The binder in this study covered a mostly helical surface of the biofilm growth-associated repressor, where small and hydrophobic side chains lay among polar and charged ones.

Target sequence: MRDENQEPVAALFKALMHPTRIAILDLLREGAQCVCHLEAALDVRQAYVSQQLSVLREAGLVEDERDGLNVYYRVLKPEVYALLDRARAITGTQPMSPLASDQKEACPCPKCASSTLEKQSLERNR

Starting binder sequence: FYYLYEILKEFDSINDAYYYAFKYLSILFNGNGDVSELEIEDLDEEQQEIYDAIIDLVEYIFYNQ

Backbone model:
Amino acid sequence: MRDENQEPVAALFKALMHPTRIAILDLLREGAQCVCHLEAALDVRQAYVSQQLSVLREAGLVEDERDGLNVYYRVLKPEVYALLDRARAITGTQPMSPLASDQKEACPCPKCASSTLEKQSLERNR
Amino acid sequence: FYYLYEILKEFDSINDAYYYAFKYLSILFNGNGDVSELEIEDLDEEQQEIYDAIIDLVEYIFYNQ
């Protein structure tokens, strides 16, 4: 019974069995984010965020997308949020909040240094 | 570790180089390439120094000098 129907579900839960990976998914709920943004929001080294992103990518939950010199991550399977929402209901916890406007200045990426809102507005107008 | 620099510098993005480095460390410390099982909190002092040295190398290659 450790077959093709059970192993993918187990792999999904293995990918979710880490607080930092859950927090990354929370931060990606509103759209793609660069690694710099995630490291600022989580207040950890970029290497650590990249480690956790690589696990999520191998599990098929996120993908990287290059935009010029910057690499962004986006969620491939937004259905994962329904699962996380049910887990939040069971545990009585809240998702991680996005960065406050002044905290976005900590991200060294030129696009993130201005603001996430300004970046989204610019991309909409283009 | 003298081949590692030559391999890491060939990646187009730091994220790909990080992933290679994490697989290398997973094999070195745990005997497999499963990055999900690489827990930095579980590393002893020597392992942490190796982890830090390799990650610093990736960042050196891609952030400057």

The target's helices supplied K14, V35, Q46, A47, Y48, S50, Q51, Q52, S54, V55, R57 and E58 to this surface, its strands R66 and V71, and its loops H18 and R45. All structures and shifts in binding described here were predictions, not measurements. Each variant was made from, and compared with, the best design so far, called the template. The first template was the starting binder, which had no reliable modelled position on the target.

## Variant 1: positions 15, 33 and 52

With N15->Y, G33->D and D52->W, the modelled interface improved. Y15, in the binder's second helix, lay against the target's V35 and V71, and W52, in the third helix, rested on the target's R45. The loop residue D33 found no lasting partner. Aromatic rings suit both valines and the long side chain of arginine, which may explain the gain, though this variant could not apportion the credit. All three changes entered the template.

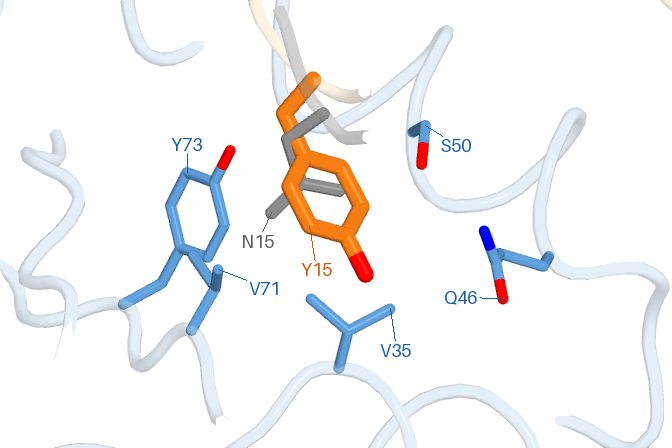
N15->Y beside target V35, Q46, S50, V71 and Y73, with the old side chain gray, the new one orange and the target's residues blue. Only one of the repeated predictions is pictured each time, with dashes for its possible hydrogen bonds; the description keeps to bonds found in a majority of the models.

## Variant 2: positions 34 and 38

The loop changes D34->E and L38->R sent computed binding down. In the template, D34 formed a salt bridge with the target's K14, and the backbone of L38 hydrogen-bonded to the target's Q51. The variant could not be placed with confidence, so neither change could be singled out, and both were dropped.

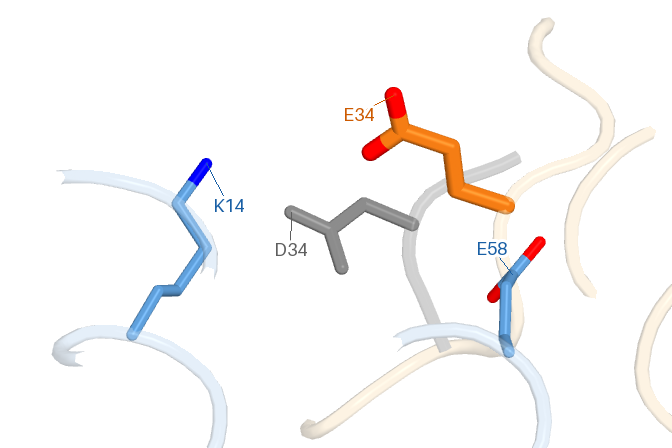
D34->E with target K14 and E58.

## Variant 3: positions 14 and 22

When I14->K and F22->N were made in the second helix, the modelled interface deteriorated sharply. I14 had only grazed the target's Q46, whereas F22 had lain across its S50 and Q51. No dependable binding position remained. A small amide would cover less surface than the ring, but the new lysine might also have disturbed the binder's own packing. Neither change was kept.

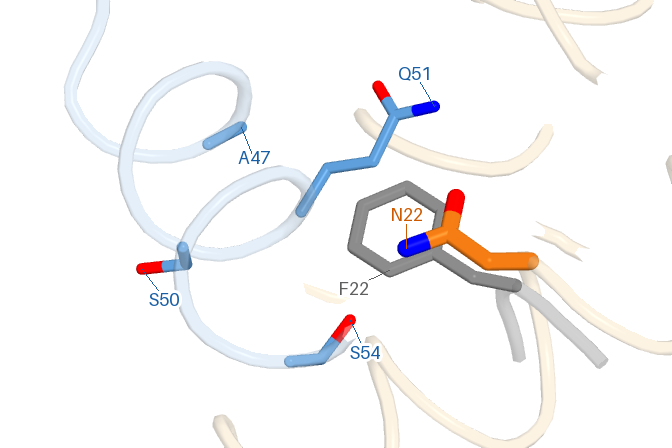
F22->N with target A47, S50, Q51 and S54.

## Variant 4: position 62

Computed binding went up with F62->L, in the third helix. Neither side chain kept in contact with the target. Elsewhere, the binder's L38 settled against the target's Q51, while the binder's K23 lost a salt bridge to the target's E58. These shifts did not clearly explain the gain, which was presumably indirect. L62 was carried forward.

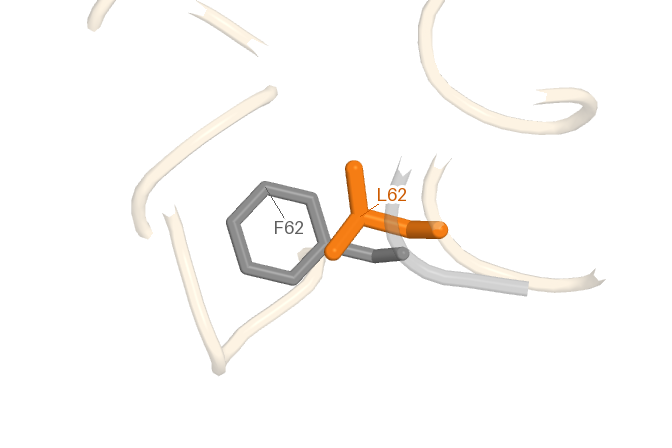
F62->L, with no target residue near enough to be drawn.

## Variant 5: position 13

S13->D, in the loop before the second helix, improved the modelled interface. Serine had scarcely reached the target's R66, but aspartate formed a salt bridge with it. The binder's Y19 also came to rest on the target's E58. Pairing the arginine with an opposite charge was the likely benefit, and D13 joined the template.

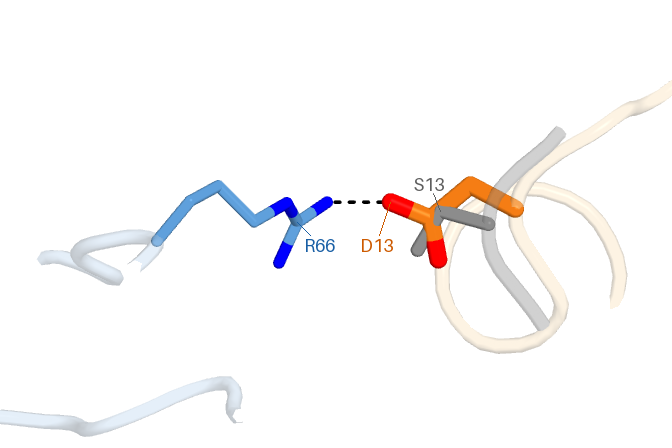
S13->D with target R66.

## Variant 6: positions 13, 16 and 19

Combining D13->A with D16->H and Y19->E in the second helix drove computed binding far down. A13 gave up the salt bridge to the target's R66, and position 16 traded a slight touch on R66 for one on the target's D64. Y19 had lain on the target's S54 and E58 and hydrogen-bonded to the latter. E19 instead paired with the target's R57, but brought its negative charge close to E58.

The binder's K23 regained its bridge to E58, while its F22 left the target's A47. Lost contacts and charge repulsion probably both counted. The template stood.

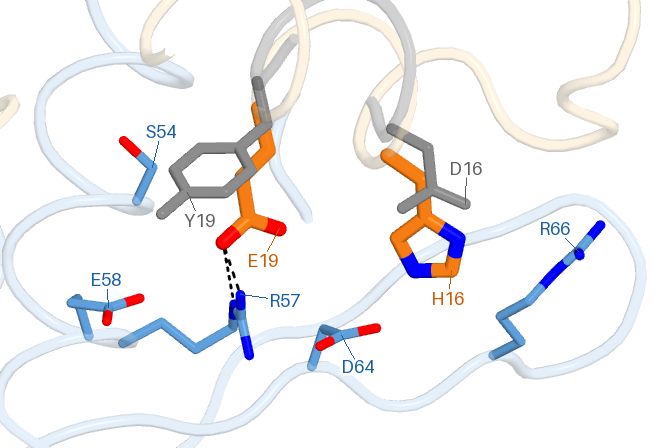
Y19->E and D16->H with target S54, R57, E58, D64 and R66.

## Variant 7: positions 19, 40 and 59

The modelled interface deteriorated greatly under Y19->F, I40->L and E59->M. Phenylalanine lacked the hydroxyl with which Y19 could bond to the target's E58. Methionine could not replace the salt bridge from E59, in the third helix, to the target's R45. The loop residue I40 had merely brushed the target's Y48. With no trustworthy placement for the variant, the causes could not be separated, and all three changes were discarded.

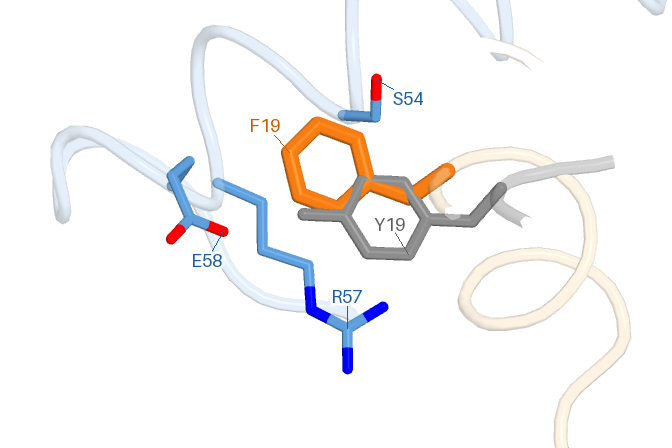
Y19->F with target S54, R57 and E58.

## Variant 8: positions 35 and 40

Two loop changes, V35->I and I40->P, raised computed binding. The binder's V35 had rested on the target's V55, and the longer isoleucine reached Q51 as well. P40 sat against the target's Y48, as did its neighbour E39. The binder's K23 bridged to the target's E58, although its E37 no longer lay against the target's K14. Proline pairs well with aromatic rings and restricts the backbone, so it may have steadied the loop while isoleucine added coverage. Both changes were retained.

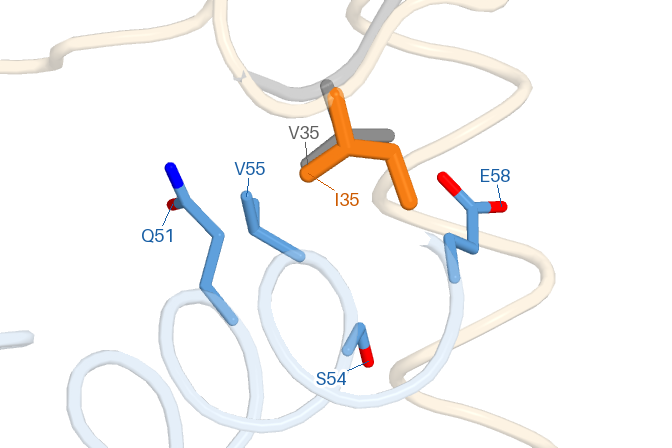
V35->I with target Q51, S54, V55 and E58.

## Variant 9: position 19

Y19->I alone brought computed binding steeply down. Isoleucine still touched the target's S54 but lost both the packing and the hydrogen bond with E58. The binder's F22 also left the target's S50, and its K23 parted from E58. The site appeared to need tyrosine's reach and polar tip, consistent with the earlier glutamate and phenylalanine variants. Y19 stayed.

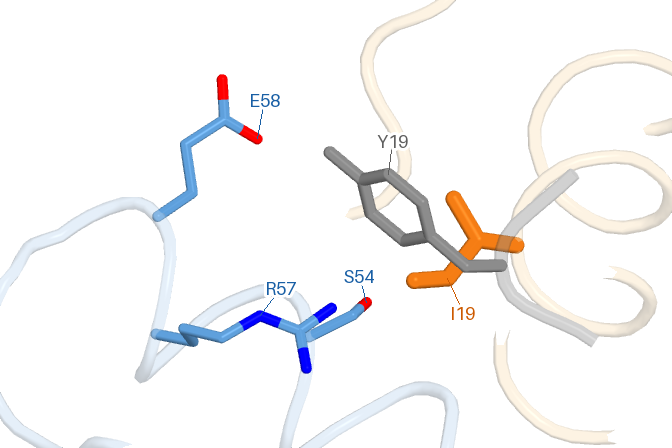
Y19->I with target S54, R57 and E58.

## Variant 10: positions 39 and 56

With E39->I in the loop and D56->A in the third helix, the modelled interface deteriorated markedly. E39 had hydrogen-bonded to the target's H18 and Y48 and leaned on the Y48 ring, whereas isoleucine only skimmed the target's Q51. A56 lost the salt bridge to the target's R45. The binder's I35 shifted from Q51 to S54 and E58, its E37 returned to K14, and its F22 left A47. The new packing apparently could not offset the lost polar bonds, and the pair was set aside.

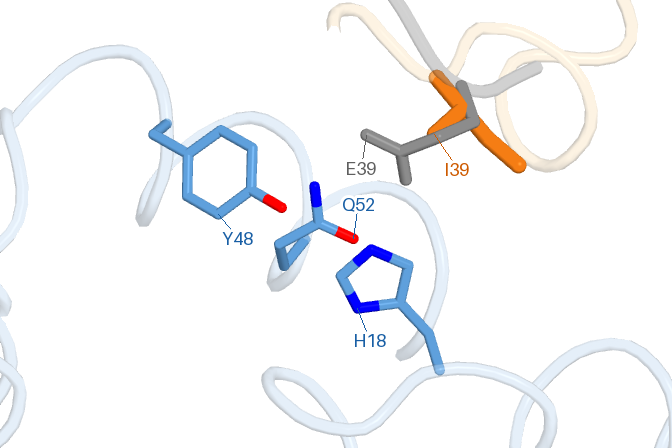
E39->I with target H18, Y48 and Q52.

## Variant 11: position 40

Computed binding went down after P40->E. Proline had rested on the target's Y48, but glutamate held no steady contact. The binder's I35 and L38 stopped packing against the target's Q51, and its F22 left S50, although I35 gained a backbone hydrogen bond to Q51 and contact with S54. This rearrangement suggested that proline helped shape the loop, and P40 remained.

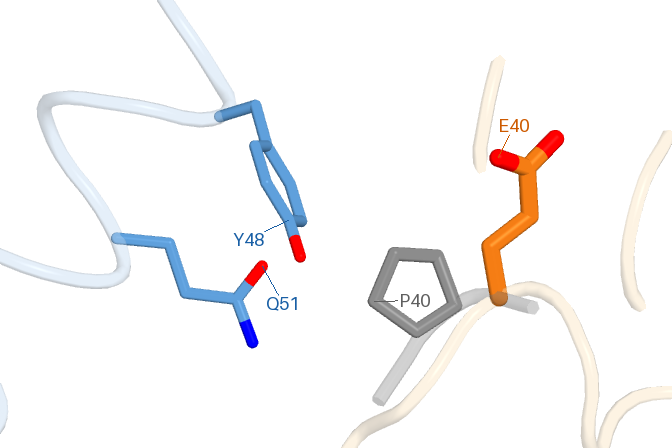
P40->E with target Y48 and Q51.

## Variant 12: position 36

The loop change S36->A left the modelled interface about as good as before. Alanine kept serine's contact with the target's V55 and added one with K14, while the binder's F22 slipped off A47. The hydroxyl seemed dispensable, but the template kept its serine.

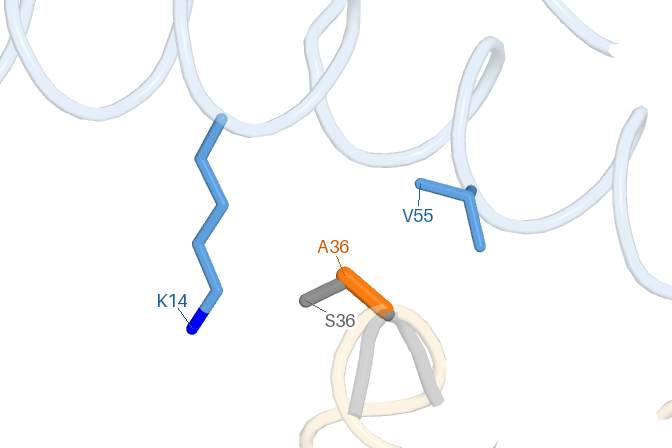
S36->A with target K14 and V55.

## Variant 13: position 34

With D34->E by itself, computed binding held roughly level. Glutamate did not maintain the salt bridge to the target's K14, and the binder's F22 again left A47. Neither contact seemed essential. This pointed to L38->R as the likelier problem in variant 2, although the template had changed since then. D34 was retained.

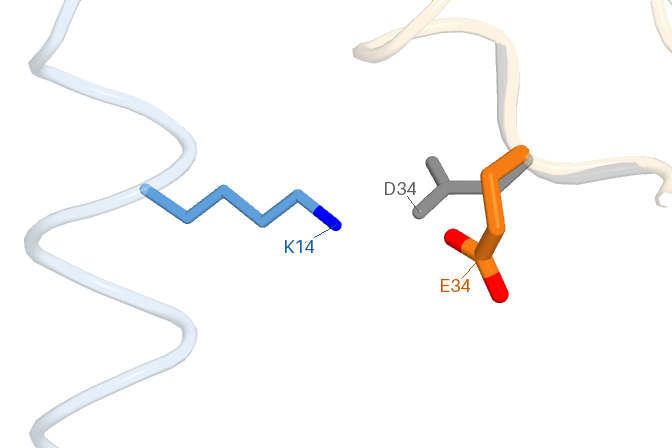
D34->E with target K14.

## Variant 14: position 50

I50->E, in the third helix, made little difference to computed binding. Neither residue engaged the target steadily, which probably explained why the charge was tolerated. The change was not adopted.

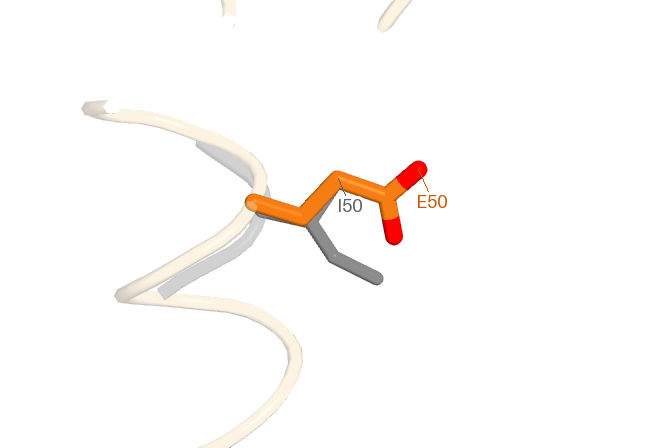
I50->E, with no target residue within drawing range.

## Variant 15: position 39

Made alone, E39->I caused the modelled interface to deteriorate severely. The hydrogen bonds to the target's H18 and Y48 vanished along with the packing on Y48, leaving a faint touch on H18. The binder's E41 took up bonding and packing with Y48, and its I35 moved from Q51 to S54, without making up the loss. Isoleucine cannot accept side-chain hydrogen bonds, a likely reason for the decline here and at least part of that in variant 10. E39 was kept.

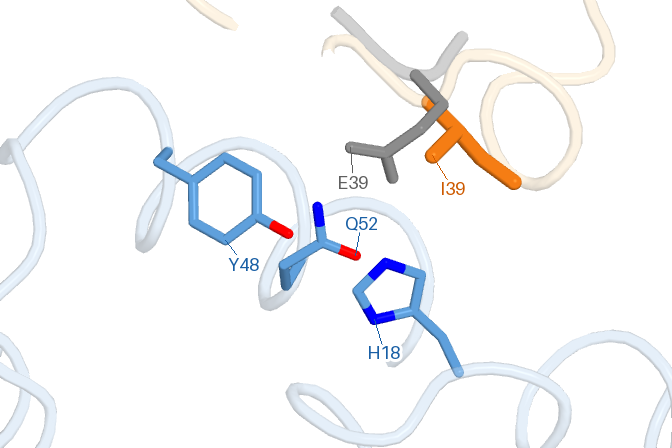
E39->I with target H18, Y48 and Q52.

## Variant 16: position 52

W52->D restored the starting residue, and computed binding went down a long way. Aspartate formed a salt bridge with the target's R45 in place of tryptophan's packing, and the binder's E39 lost its packing on the target's Y48. Since the binder's D56 and E59 already paired with R45, another acid probably offered less than a broad ring. W52 stayed.

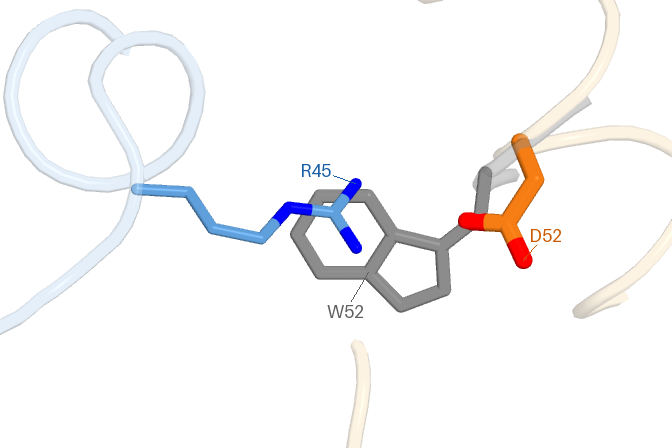
W52->D with target R45.

## The resulting design

The best design was variant 8, which carried S13->D, N15->Y, G33->D, V35->I, I40->P, D52->W and F62->L. Its computed binding was far above that of the start, and its interface was predicted with confidence.

Final binder sequence: FYYLYEILKEFDDIYDAYYYAFKYLSILFNGNDDISELEPEDLDEEQQEIYWAIIDLVEYILYNQ

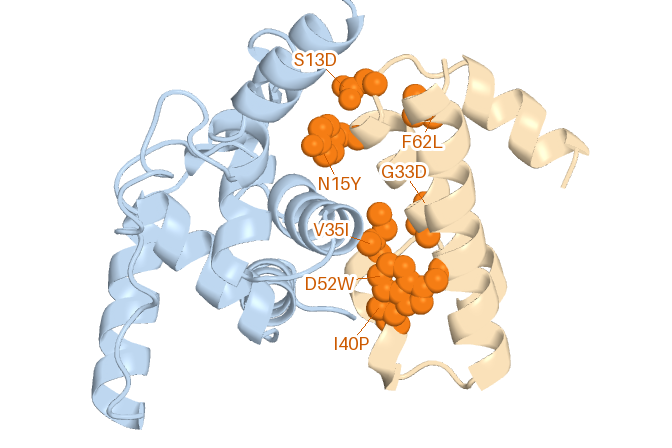
The whole final complex, with the target pale blue, the binder pale orange and the side chains that differ from the start as orange spheres.

The predictions favored aromatic side chains along the binder's second helix. Y19, on the target's S54 and E58, had the clearest support. Y15 covered V35 and V71, F22 covered A47, S50 and Q51, and the untested Y18 bonded to Q46. Just before this helix, aspartate at 13 suited the target's R66.

In the binder's long loop, the models favored glutamate at 39 for the target's H18 and Y48, and proline at 40 against Y48, with I35 and L38 lying on Q51. In the third helix, they preferred tryptophan at 52 on the target's R45, accompanied by acids at 56 and 59, and leucine at 62 away from the contact surface.

Positions 34, 36 and 50 tolerated the single changes tried. The predictions argued against isoleucine at 19 or 39, glutamate in place of P40, and trading W52 for a salt bridge. Less firmly, they also disfavored an acid beside the target's E58.